# An antibody against the IDEAL domain-containing protein of Metabacillus fastidiosus

A histidine sits at the end of a short helical turn in the IDEAL domain-containing protein of Metabacillus fastidiosus. Its ring can both lie against nonpolar groups and form hydrogen bonds, and both chains of an antibody Fv meet there. All structures and binding outcomes here come from computational prediction, and none has been measured in an experiment.

Target sequence: MSQNFIVMKPFAHQIDCFCPDSIHAELLTINKQDIIKMTNECKFVDNNGWYSLIIINDESSFYIANEDLDMYVKQEKIISVLDIELKINYLKFSINQSLDKHDKVSFLKFTKELNDLRVFNTILNTM

Starting antibody: VH: EVQLVESGGGLVQPDGSLRLSCAVSGYNIINSLGHNWIRQTPGKGLEWVASVNSNGNTYYNPSVKGRITISRDGSKNTFYLQMNSLRAEDTAVYYCAKTTYLDGSLTFTVWGQGTLVTVSS VL: DIQLTQSPSSLSASVGDRVTITCRASKSLYYFSINWLNWYQQKPGRAPKLLIYAASRLKSGVPSRFSGSGSGTHFTLTISSLQPEDFATYYCQQVYSSLLTFGQGTKVEIK

Here is the predicted structure of the unmutated complex.
């Protein structure tokens, strides 16, 4: 099953080069709003574990260690498209409940969180 | 839209100097994938000249080492090829190109239009 | 230094012909389950355009009549049914080593 991610915060990723000279290994800056698409292609690398082939912004594709991908999710640098959609729906529901209950503190909190996610609306609508 | 535009070509005398520019639009060249100069002559075809990688390291074809320097200026989003001690064999169309990875393989998918350098004999 | 020798240097063909171009490397380009070889097309006055990467993988947007095959030191580019827009010069490129090199090119001309 293919899974897509949206980049929440900029970070640098060391591209592992499987080439003989390692000179092709580059440090790639991955920017907020970049899209990472998972493919079905993987590779087991001795002493490093499983790598998955990813596509960034429909432009570049390379292998990423599954351990690194998991780390980026845990650090909240990337989020799956499903998870960000669920979060947006939860916030919209929570805002409505806050209004119904006249809970001003929760209303302001949830509205701020939803507003912080507005930057991703265009990407989500075009995916 | 990603675009690379070369400039600075022209006629130069032997042992002269010339600086080529590659202006980049559509992304920031600092902390991006590498950038390259490739030249072409009717007799030699395509020849890789120089690269600057995302980490700032530079690499040169041995045929031009010591005479040619690649550099970049993030504030102008431009990278350069400084060519010194020019020779007749340096006469070529010079292209700039961006490194792209496809399935882990290094490729040049975005190129400029080219700029002609002529070293008069 | 890895030398790439293309064959033939030029050829004449008619629209609809099957065209095969070979690239021979002085050293095996196979490493980590990848053949580190690309194919480019270049028309006069234009920059090269990537067709094939990793010896056999078709770049997005390139017509399916183009295909690449081979491994190690012997590679081929095939155009299954030549079209008028395919008259161009074709280059192989190795990215196995830090000293990137191209083949000398194969010019495909109208017969």
């Amino acid at each position: 099953m293919s899974q897509n991610f949206i980049v929440m915060k900029p970070f640098a990723h060391q591209i592992d080069c499987f080439c003989p000279d390692s000179i092709h290994a580059e440090l790639l800056t991955i920017n907020k709003q970049d899209i990472i698409k998972m493919t079905n292609e993987c590779k087991f690398v001795d002493n490093n574990g499983w790598y998955s082939l990813i596509i960034i912004n429909d432009e570049s594709s390379f292998y990423i260690a599954n351990e690194d991908l998991d780390m980026y999710v845990k650090q909240e640098k990337i989020i799956s498209v499903l998870d960000i959609e669920l979060k947006i729906n939860y916030l919209k529901f929570s805002i409505n409940q806050s209004l119904d209950k006249h809970d001003k503190v929760s209303f302001l909190k949830f509205t701020k969180e939803l507003n912080d996610l507005r930057v991703f609306n265009t990407i989500l609508n075009t995916m | 839209e990603v675009q690379l535009v070369e400039s600075g070509g022209g006629l130069v005398q032997p042992d002269g100097s010339l600086r080529l520019s590659c202006a980049v639009s559509g992304y920031n060249i600092i902390n991006s994938l590498g950038h390259n100069w490739i030249r072409q002559t009717p007799g030699k075809g395509l020849e890789w000249v120089a690269s600057v990688n995302s980490n700032g390291n530079t690499y040169y074809n041995p045929s031009v080492k010591g005479r040619i320097t690649i550099s970049r200026d993030g504030s102008k989003n431009t990278f350069y090829l400084q060519m010194n001690s020019l020779r007749a064999e340096d006469t070529a169309v010079y292209y700039c190109a961006k490194t792209t990875y496809l399935d882990g393989s290094l490729t040049f998918t975005v190129w400029g239009q080219g700029t002609l350098v002529t070293v008069s004999s | 230094d890895i030398q790439l020798t293309q064959s033939p240097s030029s050829l004449s063909a008619s629209v609809g012909d099957r065209v095969t171009i070979t690239c021979r490397a002085s050293k095996s380009l196979y490493y980590f389950s990848i053949n580190w070889l690309n194919w480019y097309q270049q028309k006069p006055g234009r920059a090269p355009k990537l067709l094939i990467y990793a010896a056999s993988r078709l770049k997005s947007g390139v017509p399916s009549r183009f295909s690449g095959s081979g491994s190690g030191t012997h590679f081929t580019l095939t155009i299954s049914s030549l079209q008028p827009e395919d008259f161009a010069t074709y280059y192989c490129q190795q990215v196995y080593s830090s000293l990137l090199t191209f083949g000398q090119g194969t010019k495909v001309e109208i017969k």

Numbering is sequential along each chain and follows no antibody convention. Antibody residues are marked heavy or light.

The histidine, target H24, initially touches CDR-H3 and CDR-L3. CDR-H3 also pairs its backbone with a target strand at S61, CDR-H1 and CDR-H2 converge on target E26, and the aromatic residues of CDR-L1 cover target F18, C19 and P20. Each variant is made from the best design so far, the incumbent, and compared with it.

## Heavy L102F

Heavy L102F leaves predicted affinity about the same. This CDR-H3 leucine only grazes target E59 and S61, and phenylalanine does likewise, so the larger ring finds no new surface to cover. Heavy Y101 loses contact with target I15 at no evident cost. The starting design remains the incumbent.

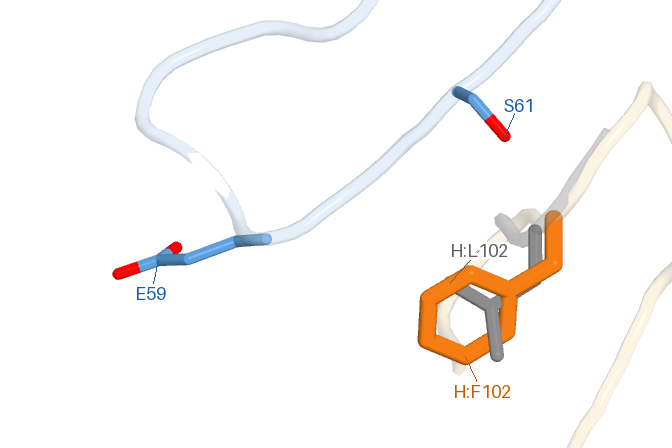
Heavy L102F beside target E59 and S61, with the old side chain in gray, the new one in orange and target residues in blue. Dashes in these pictures mark polar contacts in a single prediction; the discussion ignores those that don't recur across predictions.

## Heavy N53M

The calculation is indifferent to heavy N53M, in CDR-H2. Asparagine hydrogen-bonds to the backbone of target I23 and lies against E26. Methionine gives up the bond but rests on both residues, suggesting an even exchange of polar for nonpolar contact. The replacement is not kept.

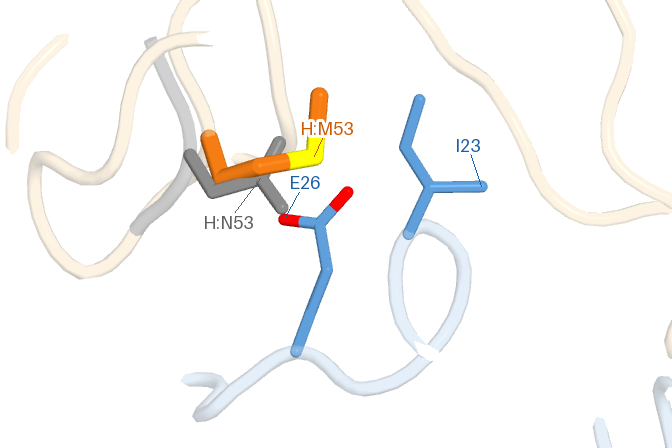
Heavy N53M with target I23 and E26.

## Light Y96G

With light Y96G, predicted affinity hardly moves. The CDR-L3 tyrosine lies against target P20, which glycine scarcely reaches. Light Y31 also loses target F18 and C19, and light W36 loses F18. These aromatic contacts appear dispensable here, but removing them gains nothing, and the incumbent stands.

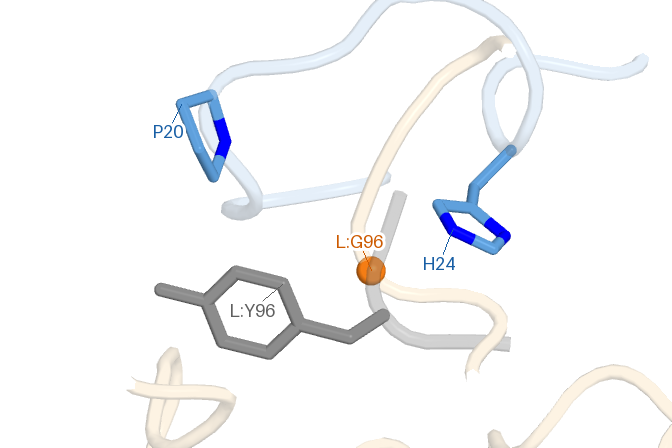
Light Y96G with target P20 and H24.

## Heavy Y101I

Predicted affinity increases with heavy Y101I. The CDR-H3 tyrosine touches target I15 and E26 and hydrogen-bonds to the backbone of H24, whereas isoleucine retains only the main-chain pairing with S61. Heavy Y59 and T100 also lose contact with target I23 and S60, respectively.

The gains lie around target H24, which acquires a hydrogen bond with the heavy L106 backbone and close contact with light W36 and V95. The smaller side chain may let neighboring loops settle around the histidine. This variant becomes the incumbent.

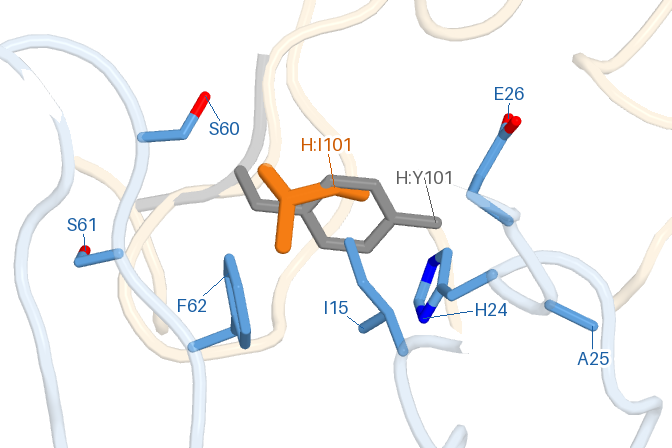
Heavy Y101I among target I15, H24, E26 and S61.

## Heavy L33R and light F32Y

Together, heavy L33R and light F32Y are expected to reduce affinity sharply. In the incumbent, the CDR-H1 leucine rests on target E26 and L28, and the CDR-L1 phenylalanine on target F18 and V45. Both replacements bring polar groups to largely nonpolar contacts, a plausible source of trouble. However, the variant cannot be placed reliably on the target, so its contacts are unknown and the blame cannot be divided. Both are discarded.

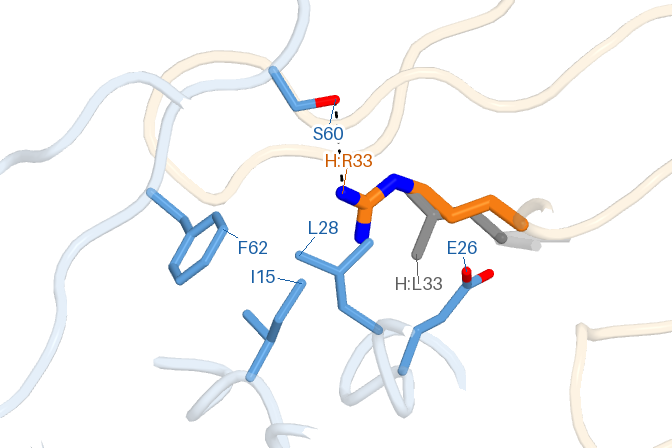
Heavy L33R near target I15, E26 and L28.

## Light S98G

Light S98G makes no appreciable difference to predicted affinity. This CDR-L3 serine bonds to target D21 through its backbone, which glycine can do equally well. Glycine adds a backbone bond to target H24, while light V95 loses its close contact there and heavy N31 leaves target T29. The incumbent is unchanged.

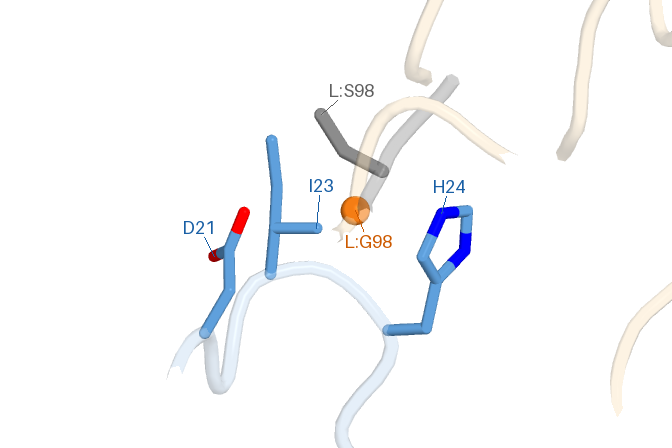
Light S98G with target D21, I23 and H24.

## Heavy G104I

The calculation strongly disfavors heavy G104I. Glycine belongs to the stretch of CDR-H3 that pairs with the backbone of target S61. No dependable bound arrangement emerges with isoleucine. A branched, nonpolar side chain may be hard to fit where the main chains approach so closely, or the loop may need a shape that comes easily to glycine. Glycine stays.

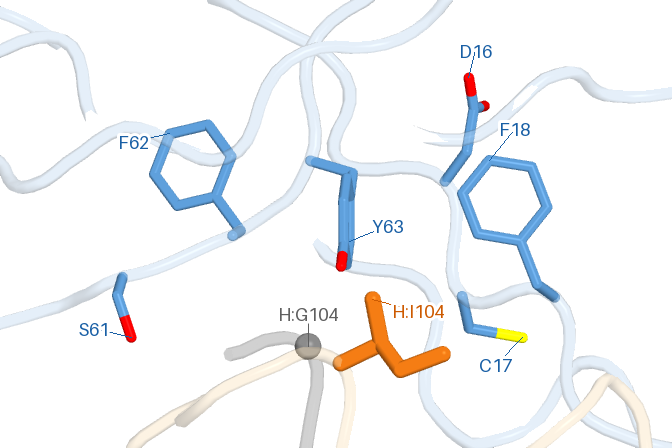
Heavy G104I near target F18, S61, F62 and Y63.

## Light R57K

Predicted affinity is essentially unchanged by light R57K, in CDR-L2. Lysine preserves the salt bridge that arginine makes with target E41, so either positive group seems adequate. Heavy L106 loses its backbone bond to target H24, and light V95 its close contact, without a clear penalty. Arginine is retained.

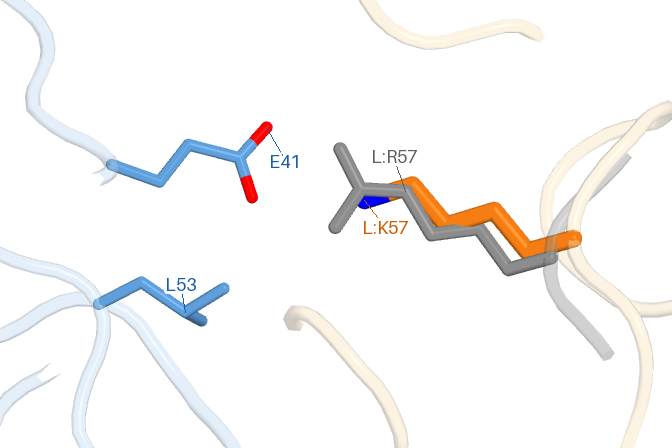
Light R57K with target E41 and L53.

## Heavy S105R and L106I

The CDR-H3 pair heavy S105R and L106I is expected to enhance affinity. Serine only brushes target H24. Arginine lies along C19 and H24 and hydrogen-bonds to the backbone of C17 and F18, a natural use of a long side chain tipped with hydrogen-bond donors. Isoleucine keeps the leucine's interactions with H24 and adds contact with target I23.

Heavy Y59 regains target I23 and light F32 reaches Y63, although light W36 withdraws from C19 and H24, and light V95 loses close contact with H24. Neither replacement is tested alone, so the credit belongs to the pair, which enters the incumbent.

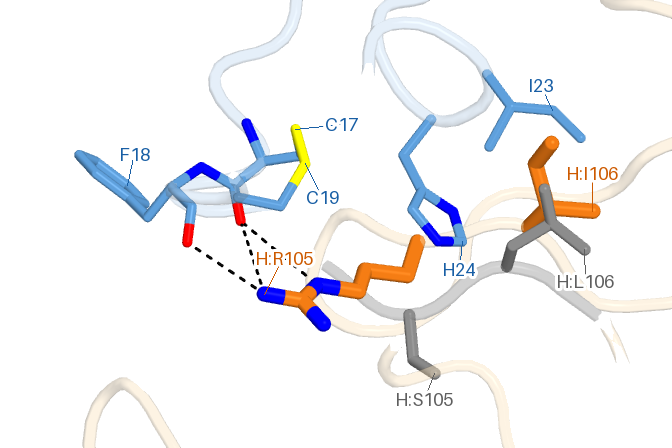
Heavy S105R and L106I with target C17, F18, C19, I23 and H24.

## Heavy Y59H and I101V

Predicted affinity decreases when heavy Y59H is combined with heavy I101V. The CDR-H2 tyrosine hydrogen-bonds to both the side chain and backbone of target S22, while the shorter histidine keeps only a contact with I23. Heavy I101 by now touches target I15 and E26; valine keeps I15 and the S61 pairing but loses E26.

Either loss of reach could be responsible, and a new contact between heavy T100 and target E59 does not compensate. Neither replacement is kept.

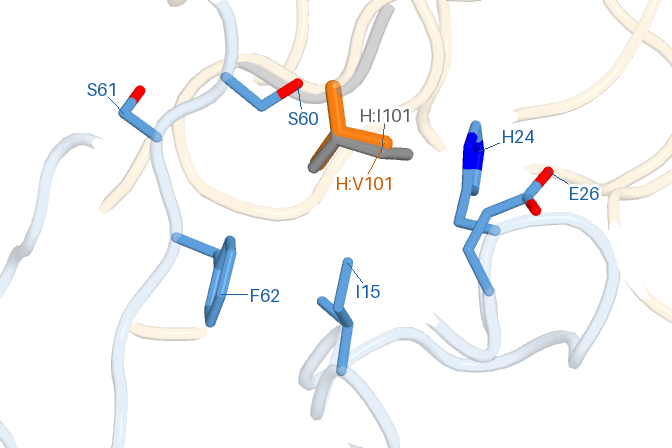
Heavy I101V among target I15, E26 and S61.

## Heavy N55R

Heavy N55R is neutral in the calculation. The CDR-H2 asparagine sits at the fringe of target Q14, A25 and L27. Arginine extends far enough to hydrogen-bond with Q14 and rest on L27, but the cost of ordering a flexible side chain may cancel the benefit. The incumbent holds.

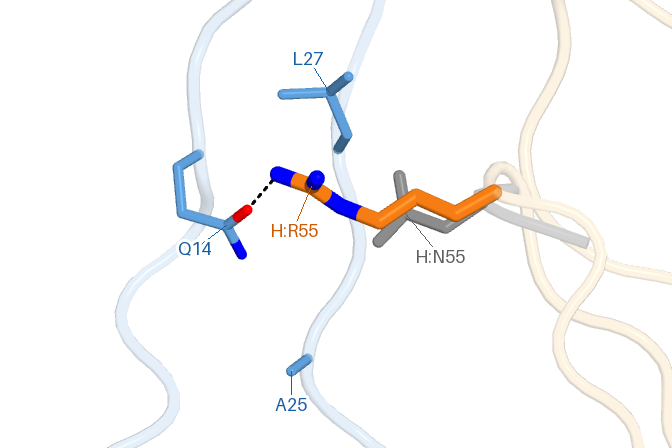
Heavy N55R with target Q14, A25 and L27.

## Light I34V

Light I34V is expected to reduce affinity. This CDR-L1 isoleucine lies against target K43, and valine, one carbon smaller, almost loses touch with it. Light W36 gains contact with target F18, C19 and H24, but light F32 leaves Y63 and heavy R105 loses its bond to the F18 backbone. The extra carbon may help position the loop, and isoleucine stays.

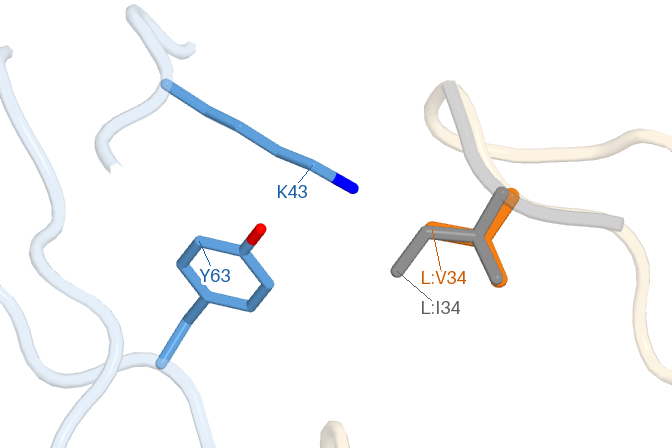
Light I34V with target K43 and Y63.

## Light F32Y

On its own, light F32Y brings a large decrease in predicted affinity. Phenylalanine nestles among target F18, K43, V45 and Y63, whereas tyrosine holds only F18 and V45. Heavy R105 again loses its bond to the F18 backbone, while light W36 gains target C19.

The added hydroxyl probably suits this snug, greasy patch poorly. It might also account for the earlier result with heavy L33R, whose own effect remains unknown. The variant is set aside.

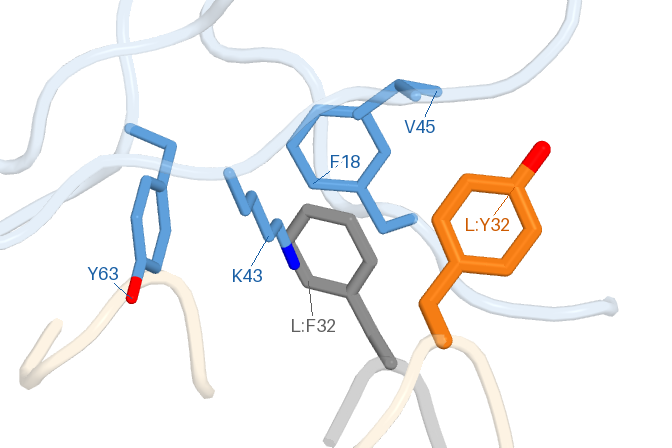
Light F32Y among target F18, K43, V45 and Y63.

## Light S97I

No real shift in predicted affinity follows light S97I. The CDR-L3 serine skims target D21 and H24, and isoleucine skims P20 and D21. A nonpolar side chain seems to earn little when it stays this far from the surface, and serine is kept.

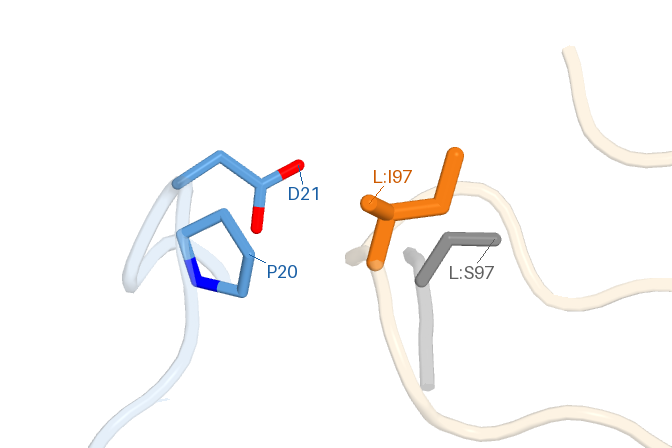
Light S97I with target P20 and D21.

## Heavy I101Y and G104N

The combination of heavy I101Y and G104N is disfavored by the calculation. Tyrosine recovers its bond to the backbone of target H24. Asparagine preserves the S61 pairing, bonds to the backbone of target D16 and Y63, and touches F18, F62 and Y63, so a side chain can be accommodated here. Meanwhile heavy S54 loses its backbone bond to target E26, and light F32 loses Y63.

The richer local contacts do not explain the outcome. Restoring tyrosine may undo the earlier gain, but the effect of asparagine cannot be separated from it. The incumbent keeps isoleucine and glycine.

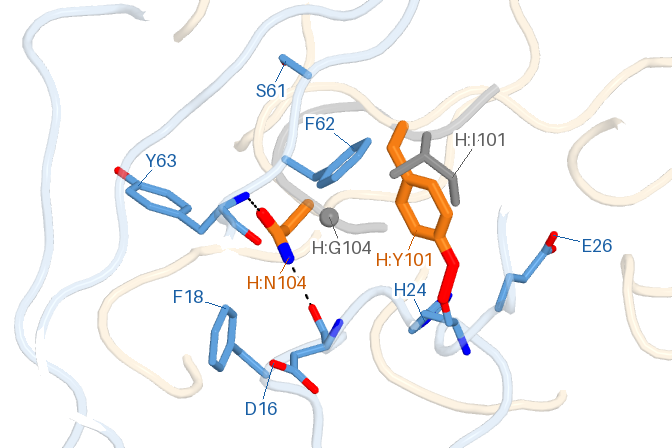
Heavy I101Y and G104N with target D16, F18, H24, E26, S61 and Y63.

## Light L100K

Predicted affinity decreases steeply with light L100K. The CDR-L3 leucine has only glancing contact with target I23 and H24, and lysine has no persistent target contact. Losses appear farther away: heavy S54 gives up a bond to target E26, heavy R105 its bond to the F18 backbone, and light F32 its contact with Y63. The leucine may support the junction of the heavy and light loops, where a charge would be disruptive. It is retained.

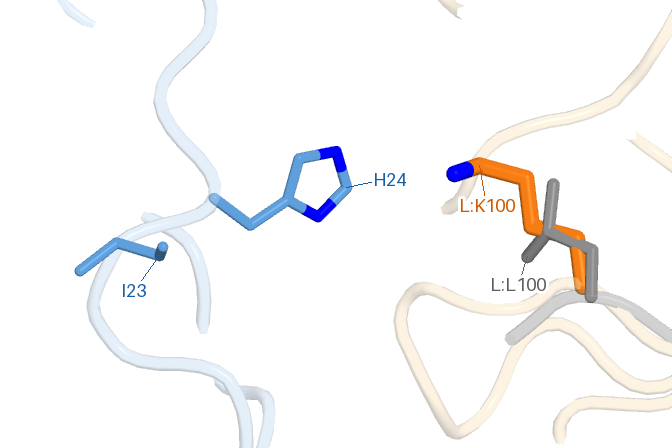
Light L100K with target I23 and H24.

## Heavy D103A and light S98G

The calculation favors heavy D103A together with light S98G. Alanine gives up the aspartate's side-chain hydrogen bond to target S61 but keeps the backbone bonds. Glycine keeps the backbone bond to target D21 and sheds the serine's close contacts with D21 and I23.

Lost contacts do not explain a gain, though removing a carboxylate near target L53 and E59 could ease the cost of burying or crowding negative charge. Light S98G was neutral in an earlier incumbent, which hints at a role for alanine without establishing it. Both replacements are carried forward.

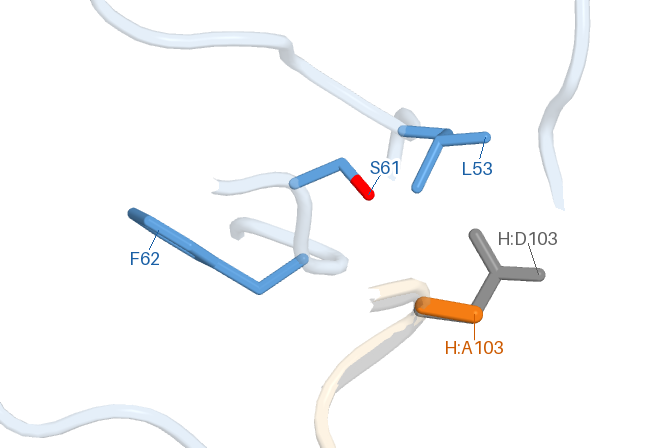
Heavy D103A with target L53, S61 and F62.

## The resulting design

The best design overall carries heavy Y101I, D103A, S105R and L106I, with light S98G. Its predicted affinity is far above that of the starting antibody, although the modelled interface is only moderately certain.

Final antibody: VH: EVQLVESGGGLVQPDGSLRLSCAVSGYNIINSLGHNWIRQTPGKGLEWVASVNSNGNTYYNPSVKGRITISRDGSKNTFYLQMNSLRAEDTAVYYCAKTTILAGRITFTVWGQGTLVTVSS VL: DIQLTQSPSSLSASVGDRVTITCRASKSLYYFSINWLNWYQQKPGRAPKLLIYAASRLKSGVPSRFSGSGSGTHFTLTISSLQPEDFATYYCQQVYSGLLTFGQGTKVEIK

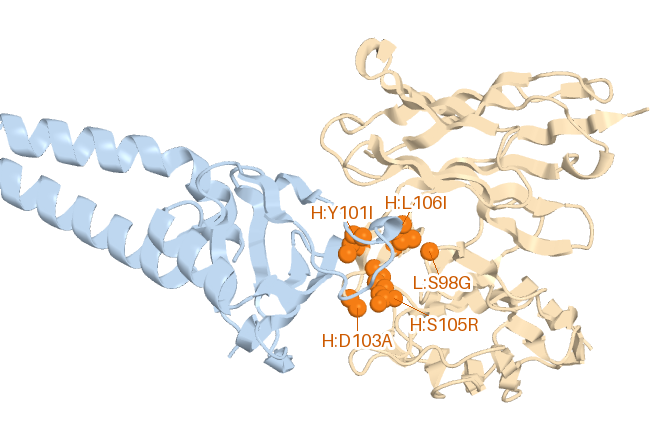
The whole final complex, with the target in pale blue, the antibody in pale orange and the side chains that differ from the start as orange spheres.

## What this target wants

The predictions favor a CDR-H3 that pairs its backbone with target S61, using isoleucine at heavy 101, alanine at heavy 103 (tested only with light S98G) and glycine at heavy 104. They favor heavy R105 and I106 as a pair, the first reaching the backbone of the target's C17 loop and the second covering I23 and H24.

On the light chain, they favor nonpolar side chains of a particular size: phenylalanine at 32 among target F18, K43, V45 and Y63, isoleucine at 34 against K43, and leucine at 100 near I23 and H24. Polar anchors in the model include heavy S54 at target E26, heavy Y59 at S22, and a positive charge at light 57 facing E41.

The replacements to avoid, on these predictions, are tyrosine at light 32, valine at light 34, lysine at light 100 and isoleucine at heavy 104, along with a return to tyrosine at heavy 101 or the joint shortening of heavy 59 and 101. Larger side chains at the rim, at heavy 55, heavy 102 and light 97, bring no expected benefit.